Binder design notebook: DUF192 domain-containing protein

The target is a DUF192 domain-containing protein from Archaea.

Target sequence: MKKFALLFVVLLSLGCVQQPQQGATTPTVCVQGKACIEVETADEAGEQALGLMFRESLPENSGMLFIFPDSSPRSFWMKNTLIPLDIMWIDESKKIAGITENVQPCKADPCPSYPSRKPVKYVLEVNAGFAGRKGIKENDSVEFDLPE

Starting binder, a minibinder: EEIDFILKNPDEYFDYGLFFNPSEEGEAEEWDEIRYKILKKLSKLSLTEKEKKDLKEKGGAVVEFTAEVDGKTYEAAAFLRLKEQ

All structures and binding outcomes here were computed, and none was measured.

1. Trial 1, G17A/F19W/E25P/R81K. The G17A/F19W/E25P/R81K variant was predicted to bind the target far worse than the current lead, here the starting design, which was kept. In strand 1, F19 had packed on the target's Q48, A49 and F68; W19 kept A49 and F68 but lost Q48. A17 gained packing on target M53. In the loop, P25 still met target P73, and in strand 3, K81 still met target F54. The bulkier tryptophan may have fitted its patch less well, but four mutations came together.

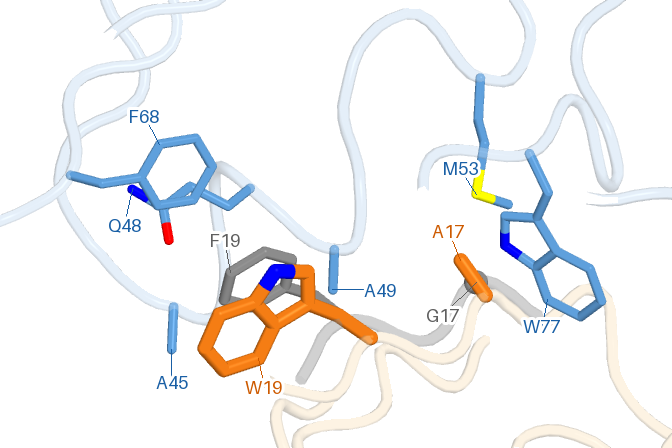
Close-up of F19W and G17A, with old side chains gray, new ones orange, and target residues including Q48, A49, M53 and F68 blue. In every panel, a dashed line is a polar contact in that particular model; only those that persist from model to model count as bonds in the text.

2. Trial 2, A28V/R35M/A77V/F79I. Note re A28V/R35M/A77V/F79I: predicted to weaken affinity for the target, so the current lead stayed. In helix 2, R35 had hydrogen-bonded to the target's S75 and S113 and packed on W77; M35 kept only packing, on W77 and S113. V28 lost its contact with target P115. In strand 3, V77 added target A49 to A45, while I79 held A49 and L50 but lost F54. Methionine cannot replace arginine's hydrogen bonds, which may have been part of the cost.

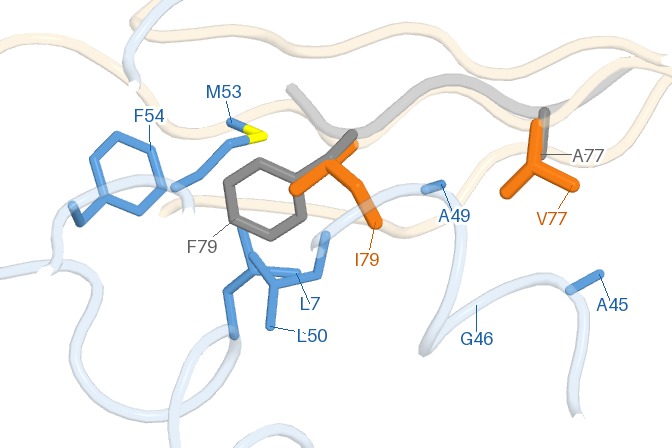
Close-up of F79I and A77V beside target residues A45, G46, A49, L50 and F54.

3. Trial 3, Y16N/F19A/P22Y/R35N. Of the two, the current lead and the Y16N/F19A/P22Y/R35N variant, the better binder by prediction was the current lead, by a large margin. In strand 1, Y16 had packed on target W77 and K79 and hydrogen-bonded to D109, with its backbone bonded to N80. F19 covered Q48, A49 and F68, R35 bonded to S75 and S113, and P22, in the loop, sat loosely near S72, P73 and R74. The variant could not be placed reliably, so its new contacts are unknown. Trading two aromatic side chains for small ones probably removed much hydrophobic surface.

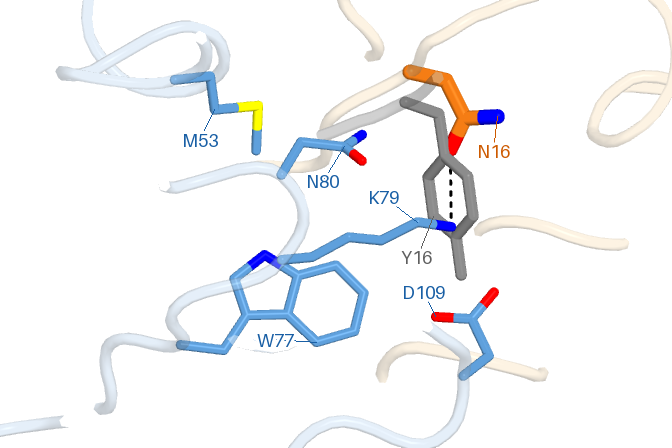
Close-up of Y16N with target residues W77, K79, N80 and D109.

4. Trial 4, L18F/D32L/F79I/R81K. The L18F/D32L/F79I/R81K variant was predicted to bind the target far worse than the current lead, which was kept. L18, in strand 1, had sat near target A49 and W77. D32, in helix 2, hydrogen-bonded to target S113, and in strand 3, F79 packed on A49, L50 and F54 and R81 on F54. Again no trustworthy placement emerged. Leucine at 32 cannot make the side-chain hydrogen bond to S113, a plausible share of the loss.

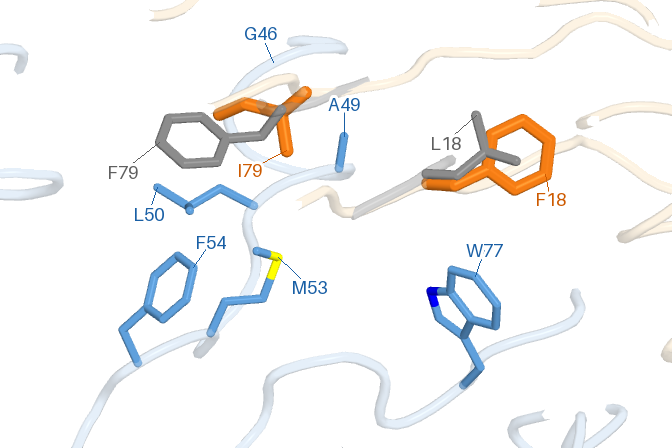
Close-up of F79I and L18F with target residues A49, L50, F54 and W77.

5. Trial 5, D15T/Y36F. Note re D15T/Y36F: predicted to weaken affinity for the target severely, and the current lead stayed. In strand 1, T15 kept D15's packing on target F54 and added N80. In helix 2, Y36 had packed on target W77, D109 and P110 and hydrogen-bonded to D109 and to the backbone of C111; F36 held no lasting contact. Phenylalanine lacks the hydroxyl needed for those bonds, but the pairing leaves open how much their loss mattered.

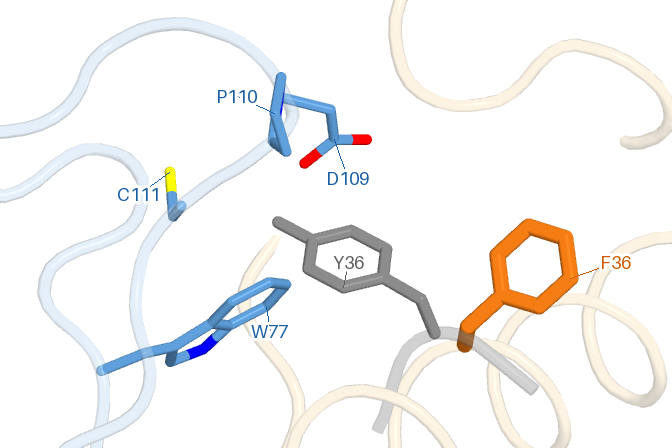
Close-up of Y36F with target residues W77, D109, P110 and C111.

6. Trial 6, W31L/D32N. Of the two, the current lead and the W31L/D32N variant, the better binder by prediction was the variant, by a large margin, and it became the current lead. Both positions are in helix 2. W31 had packed on target S75; L31 kept that and added P115. N32 kept the hydrogen bond to target S113, gained one to the backbone of C111, and packed on P112 and S113. Nearby, F20 picked up S75. Asparagine is polar without a charge, which may suit this loop, though the two mutations were not separated.

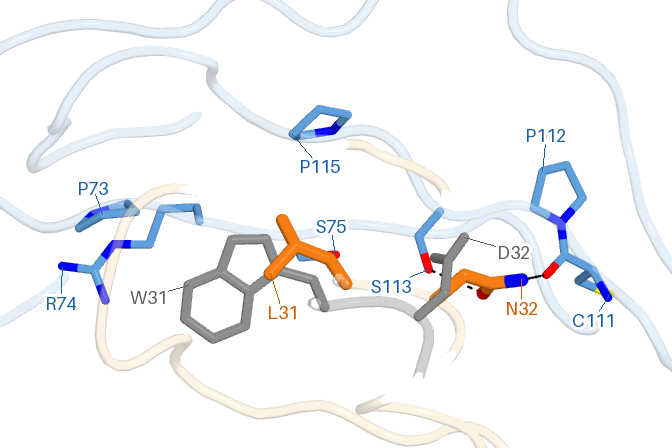
Close-up of D32N and W31L with target residues S75, C111, P112, S113 and P115.

7. Trial 7, N32E/R35T. The N32E/R35T variant was predicted to bind the target worse than the current lead, which was kept. E32 lost N32's hydrogen bonds and only skirted the target's P110 to S113 stretch. T35 still packed on target W77 but lost R35's hydrogen bonds to S75 and S113. Threonine is probably too short to do arginine's work here.

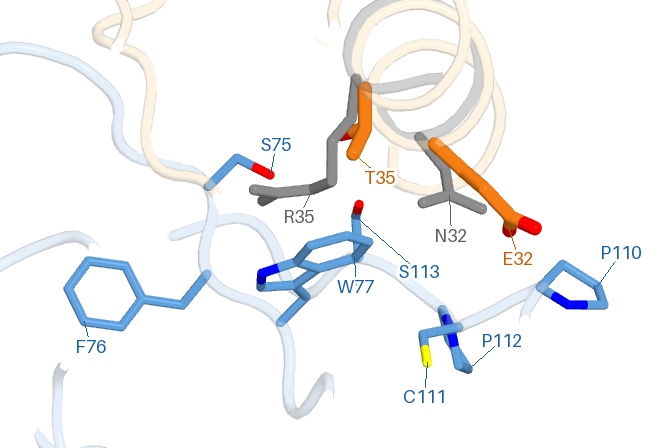
Close-up of R35T and N32E with target residues S75, W77, C111, P112 and S113.

8. Trial 8, P22I/E25I/G26A/G60E. Note re P22I/E25I/G26A/G60E: predicted to improve affinity for the target, so the variant became the current lead. In the loop, I22 kept P22's packing on target P73 and R74, and I25 kept E25's contact with P73 while adding R117. A26 stayed loosely near target P115, and E60, in strand 2, touched nothing on the target, as before. Hydrogen bonds from D11 to the backbone of D109 and from N21 to R74 disappeared. Greasy isoleucines may suit the proline-bearing surface, but the gain belongs to the set.

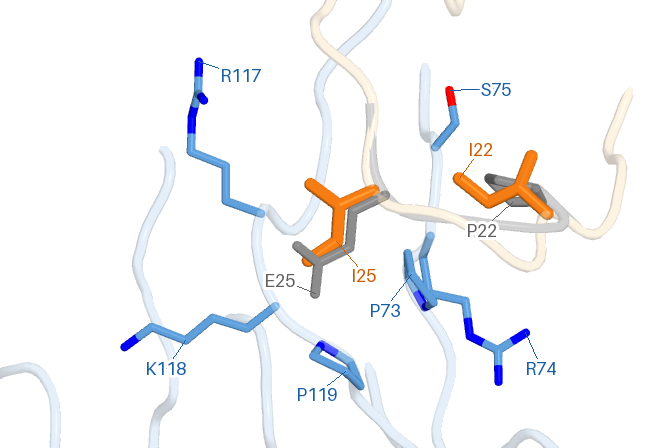
Close-up of P22I and E25I with target residues P73, R74, R117 and K118.

9. Trial 9, A26S/A28T/L39M/R81E. Of the two, the current lead and the A26S/A28T/L39M/R81E variant, the better binder by prediction was the current lead, by a large margin. T28, in helix 2, gained a hydrogen bond to the backbone of target S113. S26 stayed near P115, M39 had no target contact, like L39, and E81 still packed on F54. Elsewhere, L18's backbone bond to target W77 and Y36's bond to D109 were lost. These contacts do not fully explain so large a drop.

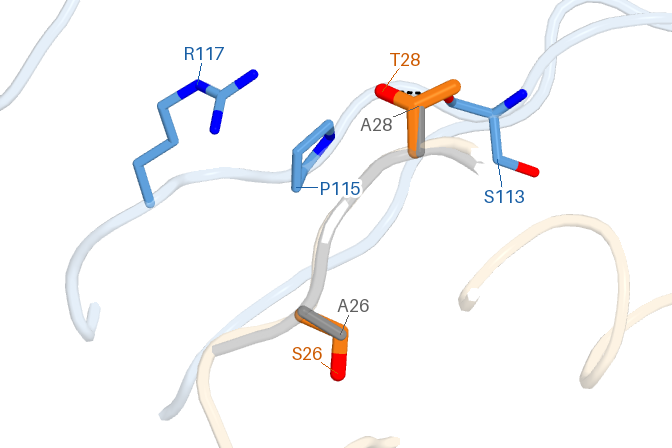
Close-up of A28T and A26S, the old binder laid onto the new pose, with target residues S113, P115 and R117.

10. Trial 10, F19L/R35F/A78L/R81V. The F19L/R35F/A78L/R81V variant was predicted to bind the target far worse than the current lead, which was kept. Before, F19 packed on target Q48, A49 and F68, R35 bonded to S75 and S113 and packed on W77, A78 in strand 3 lay near A49, and R81 packed on F54. The model did not settle on a dependable arrangement afterward. Phenylalanine at 35 cannot make arginine's hydrogen bonds, one likely cost among several.

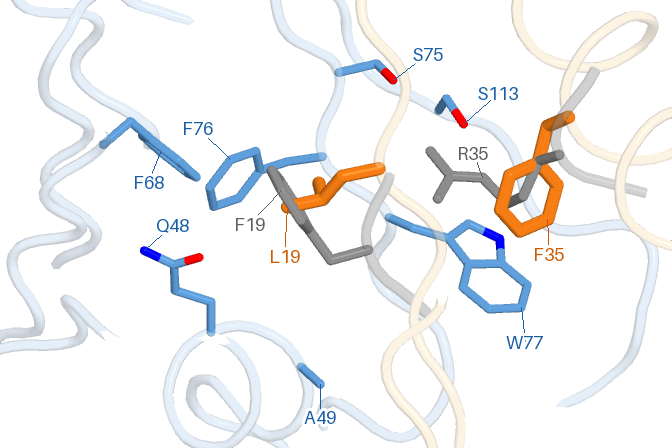
Close-up of F19L and R35F with target residues Q48, A49, F68, S75, W77 and S113.

11. Trial 11, E12K/I22P/L31F/N32D. Note re E12K/I22P/L31F/N32D: predicted to weaken affinity for the target, and the current lead stayed. P22 kept only slight contact with target P73 and R74. F31 held S75 but exchanged P115 for R74. D32 kept a hydrogen bond to S113 but lost the one from its own backbone. K12, in a loop, touched nothing, like E12. L18 lost target W77, and I25 lost R117. Proline offers less hydrophobic side chain than isoleucine, perhaps one reason the loop held on less well.

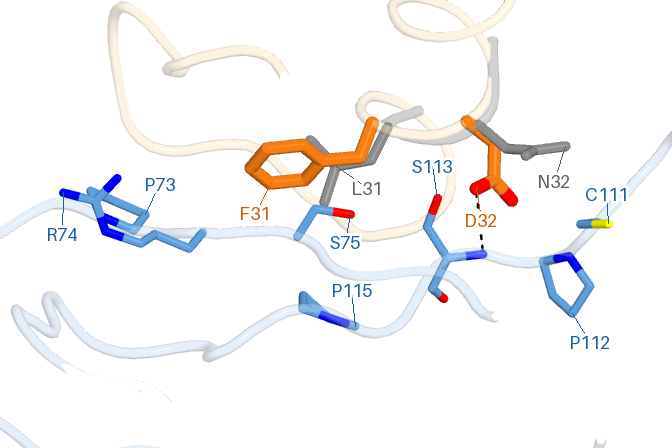
Close-up of L31F and N32D with target residues R74, S75, C111, S113 and P115.

12. Trial 12, D11W/G17D/L31F/E64V. Of the two, the current lead and the D11W/G17D/L31F/E64V variant, the better binder by prediction was the current lead, by a large margin. D11, in a loop, had formed a salt bridge with target K79 despite lying near the like-charged D109. G17 sat near A49, M53 and W77, L31 packed on S75 and P115, and E64, in strand 2, packed on A45. The variant's position on the target was too uncertain to read. Tryptophan carries no charge to pair with K79, which may have contributed.

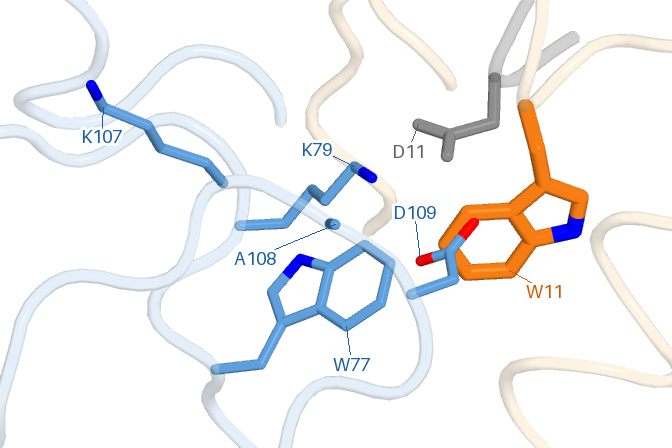
Close-up of D11W, the variant laid onto the earlier design's pose, with target residues W77, K79, A108 and D109.

13. Trial 13, A77M/R81I. The A77M/R81I variant was predicted to bind the target worse than the current lead, which was kept. Both positions are in strand 3, and both kept their contacts, M77 with target A45 and I81 with F54. Their neighbor F79 changed instead, gaining G46 and losing F54. The larger methionine may have crowded it.

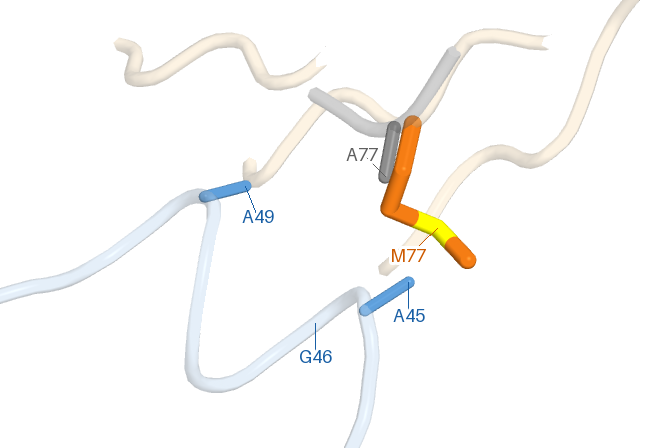
Close-up of A77M with target residues A45, G46 and A49.

14. Trial 14, L39N/F79L. Note re L39N/F79L: predicted to weaken affinity for the target severely, so the current lead stayed. L79 held target A49 and L50 but lost F54. N39, in helix 2, came loosely near W77, where L39 had made no contact. Y36 lost its hydrogen bond to D109 and its packing on D109 and P110. Leucine is smaller than phenylalanine and has no ring, which may explain the lost F54 contact.

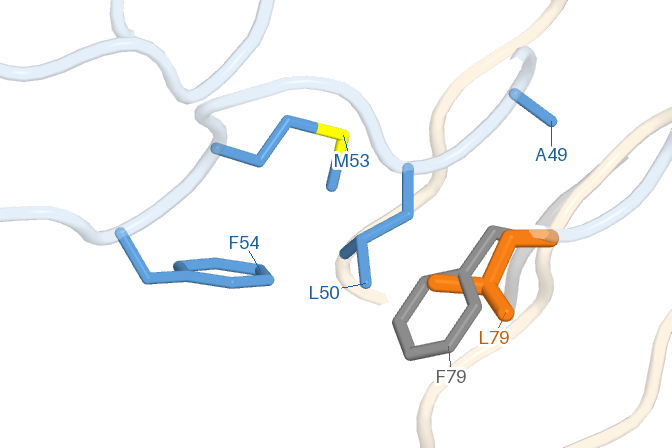
Close-up of F79L with target residues A49, L50, M53 and F54.

15. Trial 15, I22V/N32D. Of the two, the current lead and the I22V/N32D variant, the better binder by prediction was neither, and the current lead stayed. V22 kept target P73 but lost R74. D32 kept both of N32's hydrogen bonds to S113 and added one to that residue's backbone. I25 lost R117 and Y36 its bond to D109. Aspartate and asparagine are similar in size and both polar, which may be why the swap was tolerated.

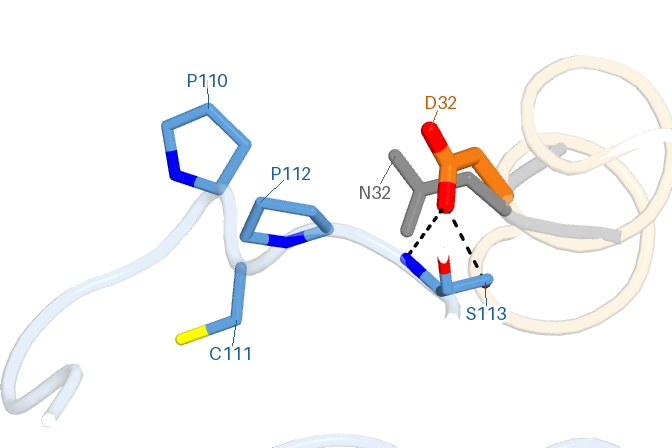
Close-up of N32D with target residues P110, C111, P112 and S113.

16. Trial 16, I6M/P10L/F19M/Y36D. The I6M/P10L/F19M/Y36D variant was predicted to bind the target better than the current lead and replaced it. M19 kept F19's packing on target Q48, A49 and F68 and added F76. D36 gave up all of Y36's contacts with W77, D109, P110 and C111, while R35 gained a hydrogen bond to the backbone of C111 and lost the one to S75. M6, in helix 1, and L10, in a loop, made no target contact, like their predecessors. Methionine's flexible, hydrophobic chain may suit the patch under 19, but the gain cannot be assigned to one mutation.

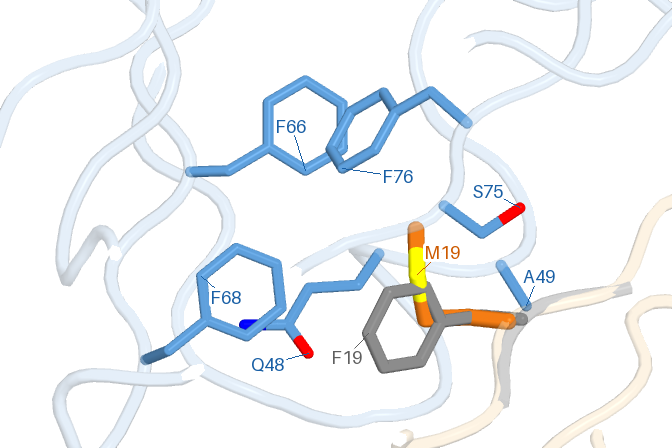
Close-up of F19M with target residues Q48, A49, F66, F68 and F76.

17. Trial 17, F20V/I25Q/A77S/A78V. Note re F20V/I25Q/A77S/A78V: predicted to weaken affinity for the target, and the current lead stayed. Q25 kept target P73 and R117 and gained a hydrogen bond to the backbone of R117. S77 still packed on A45, V78 stayed near A49, and V20, in strand 1, lost a faint touch on S75. M19 added F66. With so little lost, the contacts do not explain the decline.

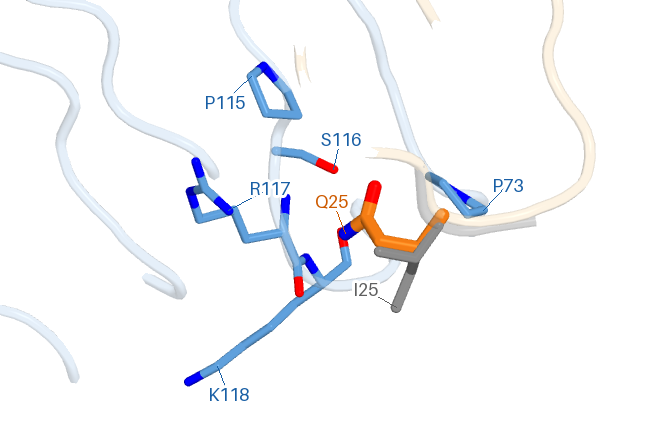
Close-up of I25Q with target residues P73, P115, R117 and K118.

18. Trial 18, D11E/L18Y/M19R/E24D. Of the two, the current lead and the D11E/L18Y/M19R/E24D variant, the better binder by prediction was the current lead, by a large margin. R19 hydrogen-bonded to the backbone of target Q48 and packed on Q48 and F76, but lost A49 and F68. Y18 still packed on W77 without its backbone bond. E11 formed a salt bridge with K79, and D24, in the loop, stayed loosely near P73. Arginine's charge probably suits that hydrophobic patch poorly.

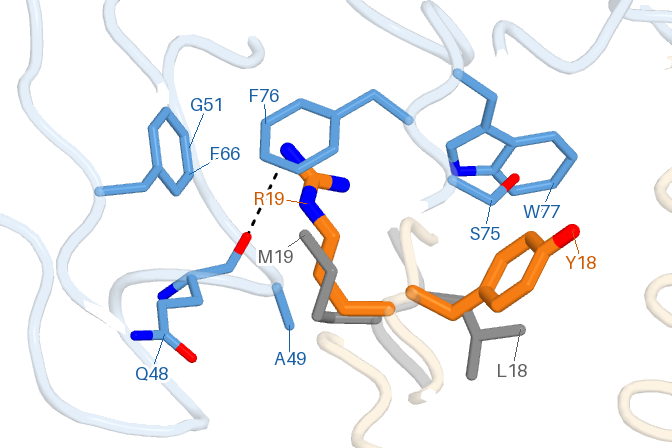
Close-up of M19R and L18Y with target residues Q48, A49, F66, F76 and W77.

The overall best was the lead from trial 16, predicted to bind far better than the starting design.

Final binder: EEIDFMLKNLDEYFDYGLMFNISEIAEAEELNEIRDKILKKLSKLSLTEKEKKDLKEKGEAVVEFTAEVDGKTYEAAAFLRLKEQ

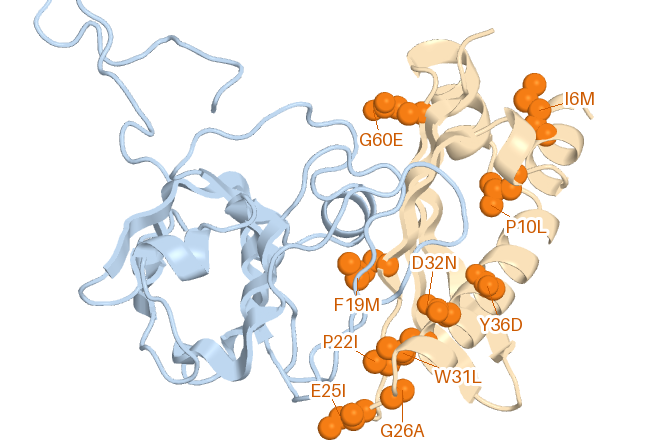
The whole final complex, target pale blue and binder pale orange, with side chains that differ from the start as orange spheres.

What this target wants from a binder, as far as the predictions favor it: in strand 1, position 19 needs an uncharged, hydrophobic side chain against Q48, A49, F68 and F76. Methionine and phenylalanine both served in leads, while tryptophan, alanine, leucine and arginine appeared only in losing sets. In strand 3, F79 is best kept to cover A49, L50 and F54, and A77 is best kept small beside A45. R81 was never replaced in a winning set, though its own share is unproven.

In helix 2, the predictions favor arginine at 35, packing on W77 and hydrogen-bonding to the loops; methionine, asparagine, threonine and phenylalanine all came with losses. Position 32 favors a short polar side chain, asparagine or aspartate, facing S113, with leucine leading 31. Tyrosine at 36 proved dispensable in one winning set, although Y36F had accompanied a large loss. In the loop, isoleucines at 22 and 25 suit P73 and its neighbors, and valine at 22 looked tolerable.

The things to avoid are charge at 19, bulk at 77 and the loss of R35's hydrogen bonds. Because mutations always came in groups, these are leanings, not isolated effects.